The target is a cyclophilin-like domain-containing protein from Gallibacterium salpingitidis, and the binder is a 94-residue minibinder. All structures and effects described here are computed, and none has been confirmed by experiment.

Target sequence: MKIEIDIERTQQKVIATLAEDNPSALAFYQQLPLTLTLKDYAGAEKISPALLKPLPSNTNGYEGKQGDITYYAPWGNLAIFYRDSAVGYATGLIYLGKVEQNLAALDNLNGEKVTIRQVK

Starting binder: SPDYSVRFRLGRKKGRKRILAQIDADDGDYYDFLLEQDDDGKFRVEVGGDEEVLDAEDAKELFVEEIEEAASEFDEIDKDEAVRMAEEAVEEMQ

The predicted pose of the binder on its target:
């Protein structure tokens, strides 16, 4: 499942792929388009506010890696890793997919609006 | 404005438990805080690039105090709530 992240201020586009056999990724894909404000977290992540519609989740964990698109169930937010996780393995972090193109467009965003869309 | 927050994430890296906290203001300012297990029952506290290794009780106390101090700088952040959240995170780390 291919998606596009459009950065309002810079007009840059980030291309990503969501995991096909992942119920959380499918639920996220089906909620698109979404307009979200992304903020920096710990110098490694761009995070959204809590999503209005929480994604399916479990108590499994994951260690975020550069380029990963994830969902942090305890706070209900999207987290896009532009660097490897500063916290390491985190319970409730769910892998959704990965950035394929133009990850660097996210490096200096803080408090920036993005629109996330399906690419068909 | 939707995005001022106190956020805590518990995790583990290279076998060491850690808490990563952030206090985020709307104007692009934020403070990062780390509490991490160290050797011999000690813990490392890191704030803004400054670090200190202390015994468990002192490290946990310092971590909460640094969060309280930083939260006090922002009118939109409930200081008492930030402290309560920090204390819960520290307890869960056990």
């Amino acid at each position: 499942m291919k998606i596009e992240i459009d950065i309002e201020r810079t007009q840059q586009k980030v291309i990503a792929t969501l995991a096909e056999d992942n119920p959380s990724a499918l639920a996220f894909y089906q909620q698109l388009p979404l307009t979200l404000t992304l903020k920096d977290y710990a110098g490694a992540e761009k995070i959204s506010p809590a999503l209005l519609k929480p994604l399916p989740s479990n108590t499994n964990g994951y260690e975020g890696k550069q380029g990963d698109i994830t969902y942090y169930a305890p706070w209900g937010n999207l987290a896009i890793f532009y660097r490897d996780s500063a916290v390491g393995y985190a319970t409730g972090l769910i892998y959704l997919g990965k950035v394929e193109q133009n990850l660097a467009a996210l490096d200096n965003l803080n408090g920036e609006k993005v629109t996330i869309r399906q690419v068909k | 404005s939707p995005d001022y927050s106190v956020r805590f994430r518990l995790g583990r890296k290279k076998g060491r438990k850690r808490i990563l906290a952030q206090i985020d203001a709307d104007d692009g300012d934020y403070y990062d805080f780390l509490l991490e297990q160290d050797d011999d029952g000690k813990f490392r506290v890191e704030v803004g690039g400054d670090e200190e290794v202390l015994d468990a009780e002192d490290a946990k106390e310092l971590f909460v105090e640094e969060i309280e101090e930083a939260a006090s700088e922002f009118d939109e952040i409930d200081k008492d709530e930030a402290v309560r959240m920090a204390e819960e995170a520290v307890e869960e780390m056990q």

The starting design meets the target mainly through its first two strands. On strand 1, binder R7 lies against target I47 and W75, while binder R9 sits among target Y41, Y72, V87 and A90 and forms a salt bridge with E45. Binder R12, K13 and R18 hydrogen-bond to the backbone of the target loop spanning S85 to Y89. Further along strand 2, binder L20, Q22 and D24 follow the target stretch from K39 to A42.

Each round mutates the binder and is compared with the reference, the best design up to that point.

Problem 1. What follows from Q to N at position 94, the binder's last residue?

Solution. The mutation is predicted to be neutral, and the reference stays. Neither amide makes lasting contact with the target, so shortening the side chain has little to disturb.

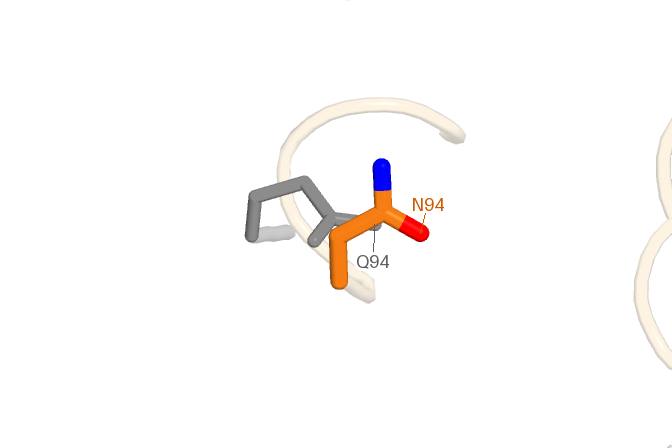
Q to N at position 94, with no target residue near enough to draw; close-ups show the old side chain in gray, the new in orange and target residues in blue. These views use one predicted model apiece and draw its polar contacts as dashes; the discussion ignores those that don't recur across predictions.

Problem 2. How does the design fare with G to L at position 11 in strand 1 and Q to L at position 22 in strand 2?

Solution. Computed binding goes down, and both mutations are dropped. Binder G11 only grazes target V87, Y89 and A90, while binder Q22 hydrogen-bonds to the target D40 backbone and rests on Y41. Leucine adds bulk at the first site and cannot make that bond at the second. Either could matter, but the variant cannot be placed reliably on the target.

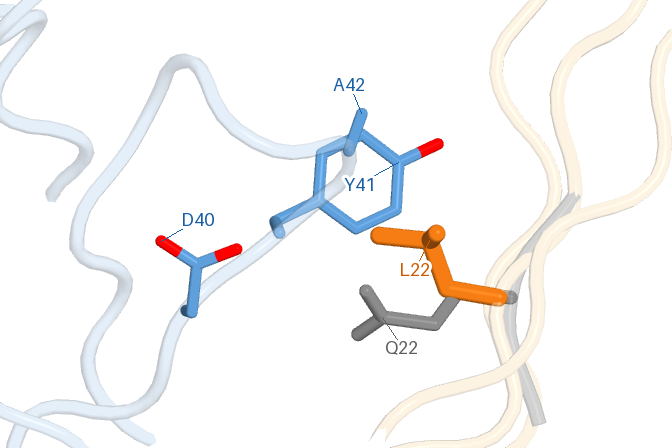
Q to L at position 22, with the variant overlaid on the earlier pose, beside target D40, Y41 and A42.

Problem 3. What about A to F at position 25 in strand 2, with D to G at position 32 in strand 3?

Solution. The pair is predicted to be neutral and is not kept. Binder A25 has no consistent target contact, and binder D32 only brushes target A42 and G43. The variant's pose is uncertain, so this is weak evidence that either site is tolerant.

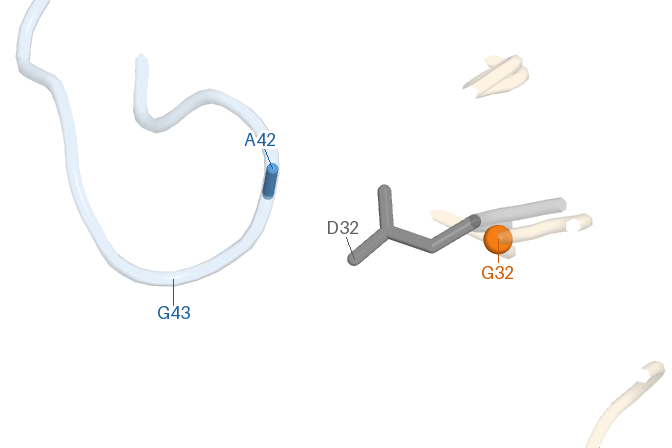
D to G at position 32, near target A42 and G43.

Problem 4. What does R to P at position 12, in strand 1, do?

Solution. The predicted effect is negative, so arginine stays. Binder R12 pairs its backbone with those of target V87 and Y89. Proline lacks a backbone NH and fits poorly in strands, so it probably disrupts this pairing, though no dependable pose is available to show it.

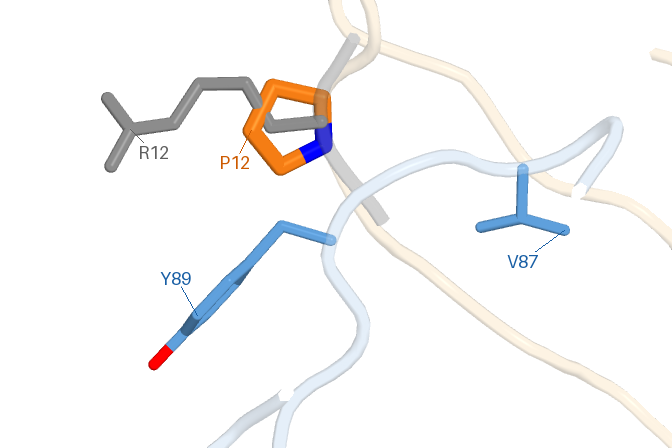
R to P at position 12, with target V87 and Y89.

Problem 5. Strand 2 receives L to V at position 20. What is the result?

Solution. Computed binding goes up, making this the new reference. Leucine packs against target A42, A86 and V87, whereas valine packs against Y41 and V87; both make a backbone hydrogen bond to Y41. Binder R7 also gains contact with target Y41, although binder R12 loses its bond to target V87 and binder D24 its salt bridge to target K39. Valine is compact and favors strands, which may let the two surfaces fit more closely.

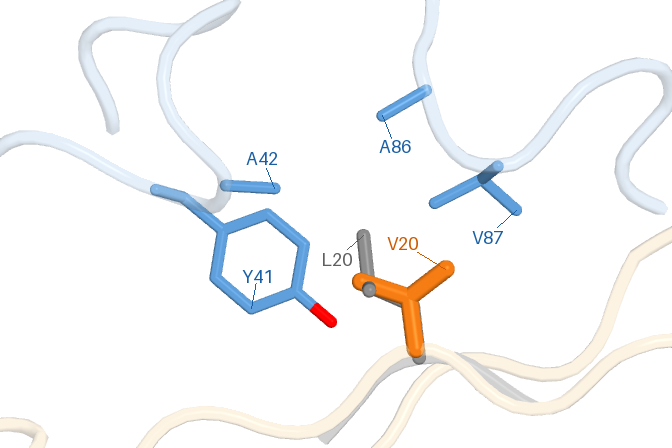
L to V at position 20, among target Y41, A42, A86 and V87.

Problem 6. What comes of L to V at position 10 in strand 1, together with D to K at position 32?

Solution. The pair is predicted to be beneficial, and both mutations join the reference. Binder V10, like the leucine, only skims the target. Binder K32 now packs against target A42, which aspartate merely brushed. Lysine's longer hydrocarbon stem may supply that contact, and valine may steady the strand, but their contributions cannot be separated.

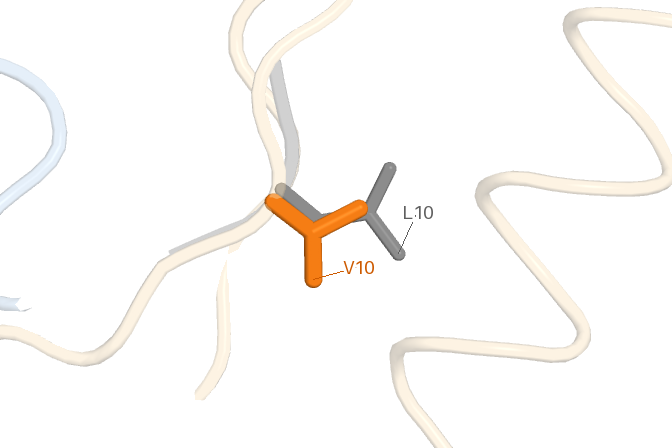
L to V at position 10, with no target residue near enough to draw.

Problem 7. How does R to F at position 18, in strand 2, turn out?

Solution. It is predicted to be deleterious and is discarded. Both side chains lie against target V87, but only arginine hydrogen-bonds to the backbone of target A86. Losing that bond is a plausible cause. Binder R7 also leaves target Y41, and new packing by binder R9 and R12 apparently fails to compensate.

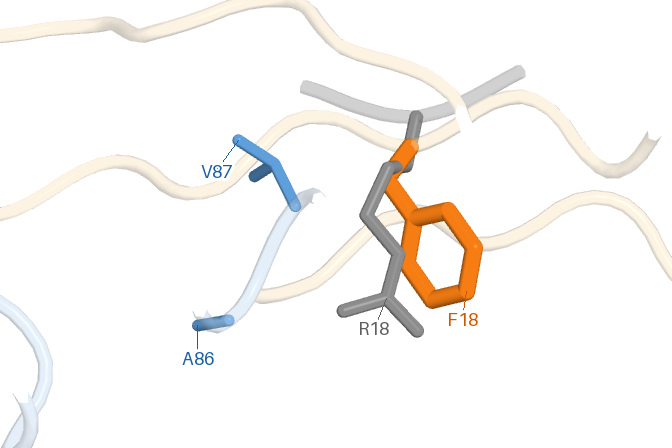
R to F at position 18, beside target A86 and V87.

Problem 8. What is the effect of Q to Y at position 22?

Solution. Computed binding goes down sharply, and the reference stands. Binder Q22 by now hydrogen-bonds to the backbone of both target D40 and A42 while resting on Y41. A large, rigid ring probably cannot reproduce the amide's arrangement, though the variant's pose is too uncertain to check. With round 2, this suggests that glutamine suits the site.

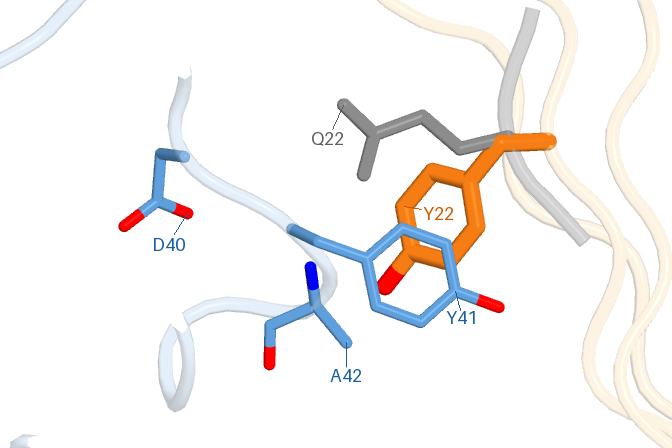
Q to Y at position 22, with target D40, Y41 and A42.

Problem 9. What happens with Y to D at position 4, in the binder's N-terminal loop?

Solution. The predicted effect is positive, and D4 is carried forward. Tyrosine has no lasting target contact, while aspartate just reaches target K39. Binder R9 also gains packing against target W75. A negative charge near the lysine may help, although so light a contact explains the gain only tentatively.

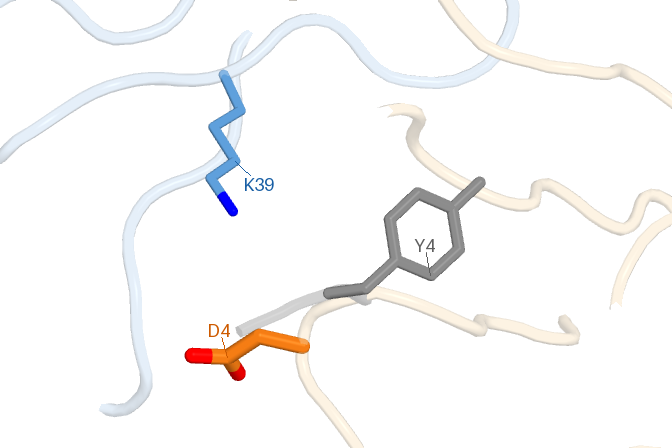
Y to D at position 4, with the old binder overlaid on the new pose, near target K39.

Problem 10. What does E to A at position 51, in strand 5, bring?

Solution. Computed binding holds steady, and the mutation is not adopted. Neither residue engages the target, so this charge seems to matter little to the interface.

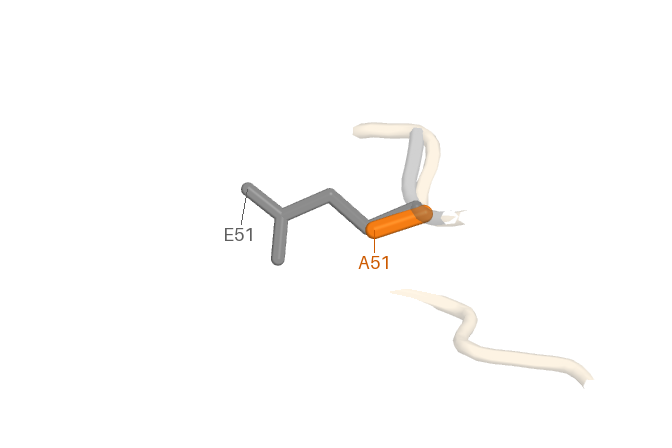
E to A at position 51, with no target residue near enough to draw.

Problem 11. How does the design respond to R to W at position 9, in strand 1?

Solution. The predicted effect is strongly negative, and arginine is retained. Tryptophan still packs against target Y41, Y72, W75 and V87, but loses the contact with A90 and the salt bridge with E45. Although the site is lined with aromatic rings, it seems to need a positive charge to partner the glutamate.

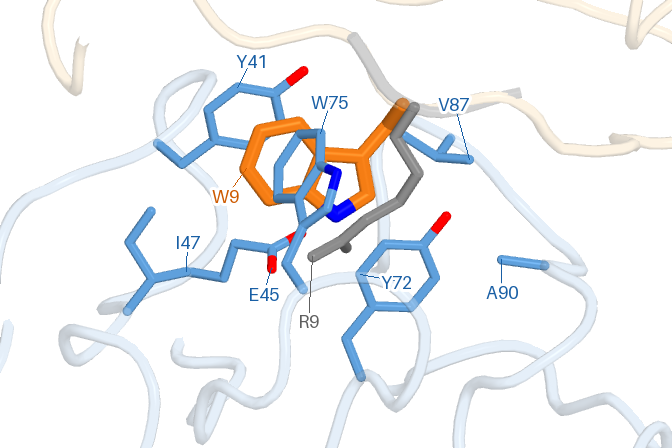
R to W at position 9, surrounded by target Y41, E45, I47, Y72, W75, V87 and A90.

Problem 12. What results from I to L at position 19 in strand 2, with F to Y at position 63 in helix 1?

Solution. Together they are predicted to be deleterious, and neither is kept. No old or new residue makes consistent target contact, so the contacts offer no explanation. A change in the binder's own packing is one possibility.

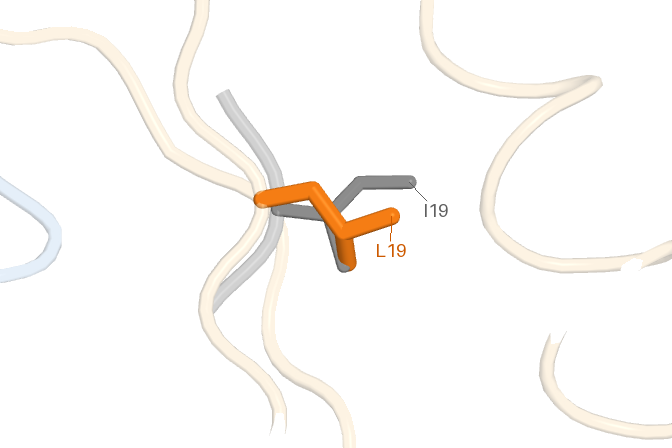
I to L at position 19, with no target residue near enough to draw.

Problem 13. What does K to F at position 13, in strand 1, do?

Solution. The mutation is predicted to be neutral, so lysine remains. Lysine hydrogen-bonds to the target S85 backbone and touches G88. Phenylalanine gives up the bond but spreads over target A86, V87 and G88, while binder R18 loses its packing on target V87. The gains and losses may roughly cancel.

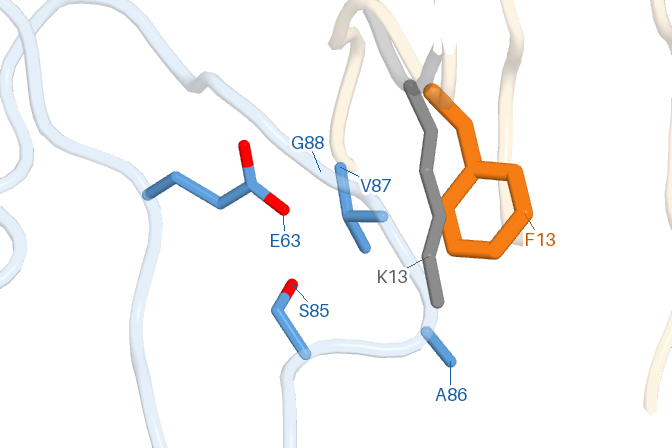
K to F at position 13, near target E63, S85, A86, V87 and G88.

Problem 14. What follows from V to K at position 20?

Solution. Computed binding goes down steeply, and valine stays. Lysine keeps the backbone bond to target Y41 and the contact with V87, but its packing moves from Y41 to A86. Binder G28 also loses its bond to target N110, and binder Y30 its hold on target D40. A long, charged side chain in this nonpolar spot probably pushes the neighboring interface out of place.

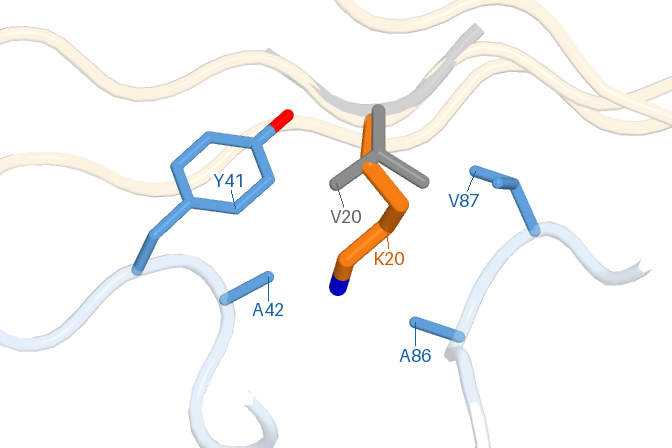
V to K at position 20, among target Y41, A42, A86 and V87.

Problem 15. How does R to N at position 9 compare with the reference?

Solution. The predicted effect is negative, and the mutation is set aside. Asparagine touches target Y41, W75 and V87 and hydrogen-bonds to Y72, but the E45 salt bridge and A90 contact are gone. A short, neutral amide seems to be an incomplete substitute for arginine's reach and charge.

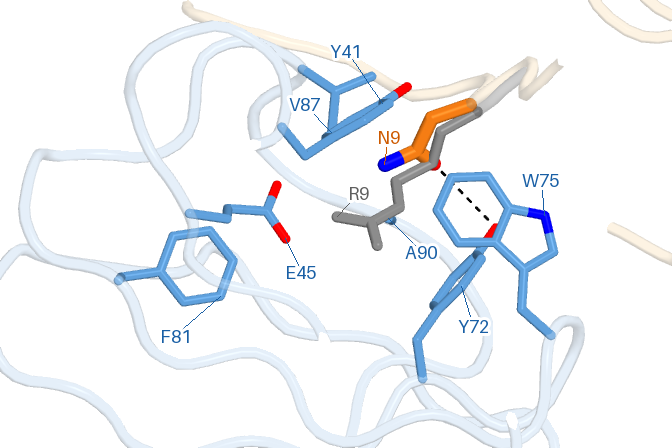
R to N at position 9, with target Y41, E45, Y72, W75, F81, V87 and A90.

Problem 16. And R to F at position 9?

Solution. This is predicted to be strongly deleterious, leaving the reference unchanged. Like tryptophan, phenylalanine packs against target Y41, Y72, W75 and V87 but misses E45 and A90. All three replacements lose the salt bridge, a likely shared cause. The rings fare worse than asparagine, perhaps because they crowd the glutamate without satisfying it.

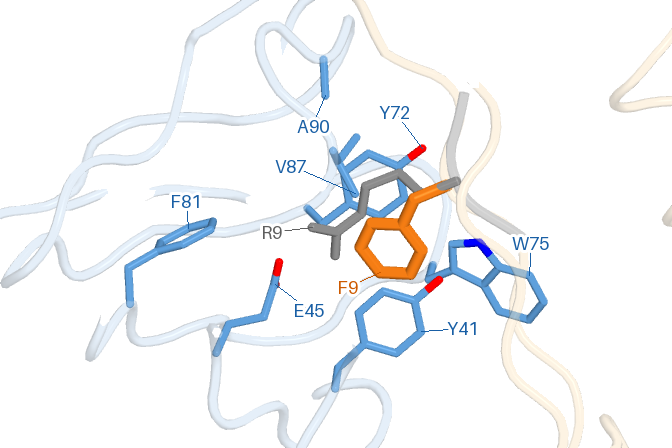
R to F at position 9, with target Y41, E45, Y72, W75, F81, V87 and A90.

Problem 17. What is the effect of R to L at position 7, in strand 1?

Solution. Computed binding goes up, and L7 enters the reference. Arginine packs against target Y41, I47 and W75, but brings its positive charge close to target K39. Leucine keeps the two aromatic contacts without the charge. Binder P2 now makes a backbone hydrogen bond to target K39 and packs against P49 and N77, suggesting that relief of the repulsion lets the N-terminal loop settle.

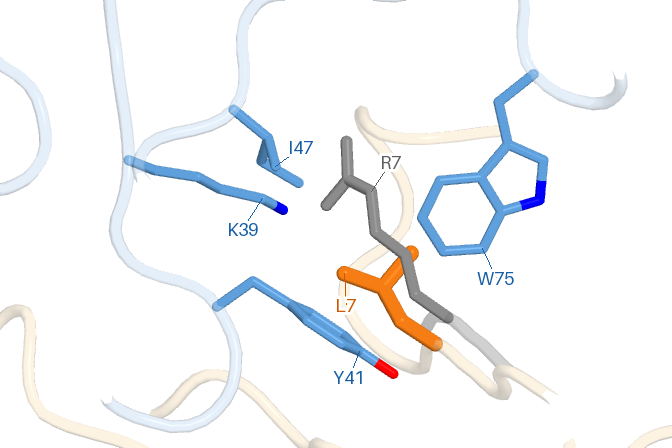
R to L at position 7, beside target K39, Y41, I47 and W75.

Problem 18. What comes of R to V at position 18, with Q to E at position 37 in strand 3?

Solution. The predicted effect is negative, and both are dropped. Valine keeps the contact with target V87 but loses the hydrogen bond to A86, even as binder K13 gains contacts with both. Position 37 stays clear of the target. The lost bond echoes round 7, though the second mutation may contribute.

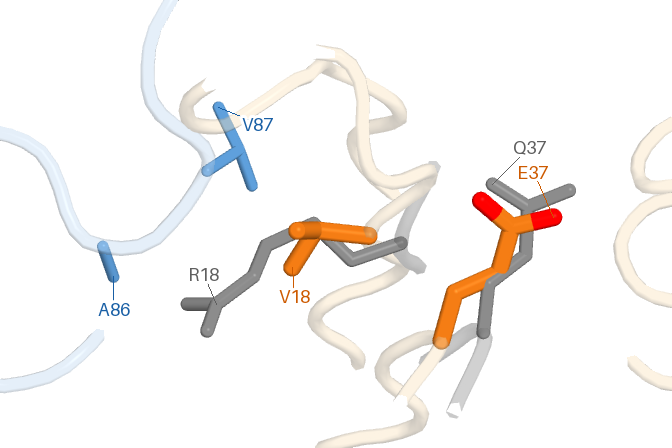
R to V at position 18 and Q to E at position 37, with target A86 and V87 drawn.

The best design is the reference from round 17. It carries Y to D at position 4, R to L at position 7, L to V at positions 10 and 20, and D to K at position 32. Its predicted binding is far better than that of the start, and its interface is modelled with confidence.

Final binder: SPDDSVLFRVGRKKGRKRIVAQIDADDGDYYKFLLEQDDDGKFRVEVGGDEEVLDAEDAKELFVEEIEEAASEFDEIDKDEAVRMAEEAVEEMQ

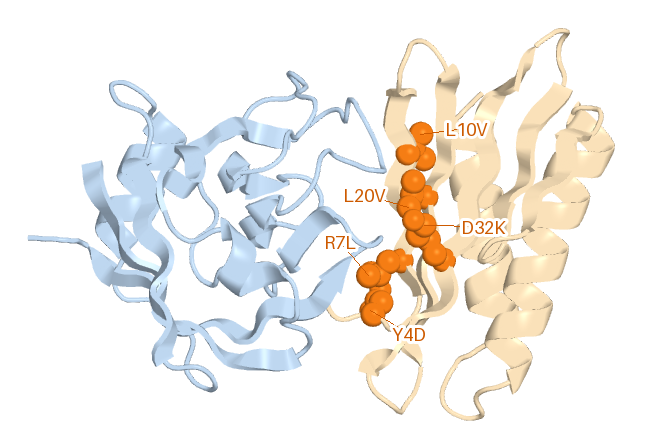
The final complex, with the target in pale blue, the binder in pale orange and side chains that differ from the start as orange spheres.

For this target, the predictions favor a binder whose first two strands carry the interface. Position 9 calls for arginine, lying among target Y41, Y72 and W75 and pairing with E45. Nonpolar side chains suit the sites on target Y41: leucine at position 7 and compact valine at position 20. Near target K39, neutral or acidic residues such as binder L7, D4 and D24 appear to fit. The target's exposed backbone is best served by hydrogen-bonding partners, namely binder Q22 for target D40 and A42, binder R18 for target A86, and the backbone of binder position 12 for target V87 and Y89. Binder V10 and K32 are favored as a pair, while position 13 accepts lysine or phenylalanine.

The predictions argue against aromatic rings at binder positions 9, 18 and 22, lysine at 20, proline at 12, and a positive charge beside target K39.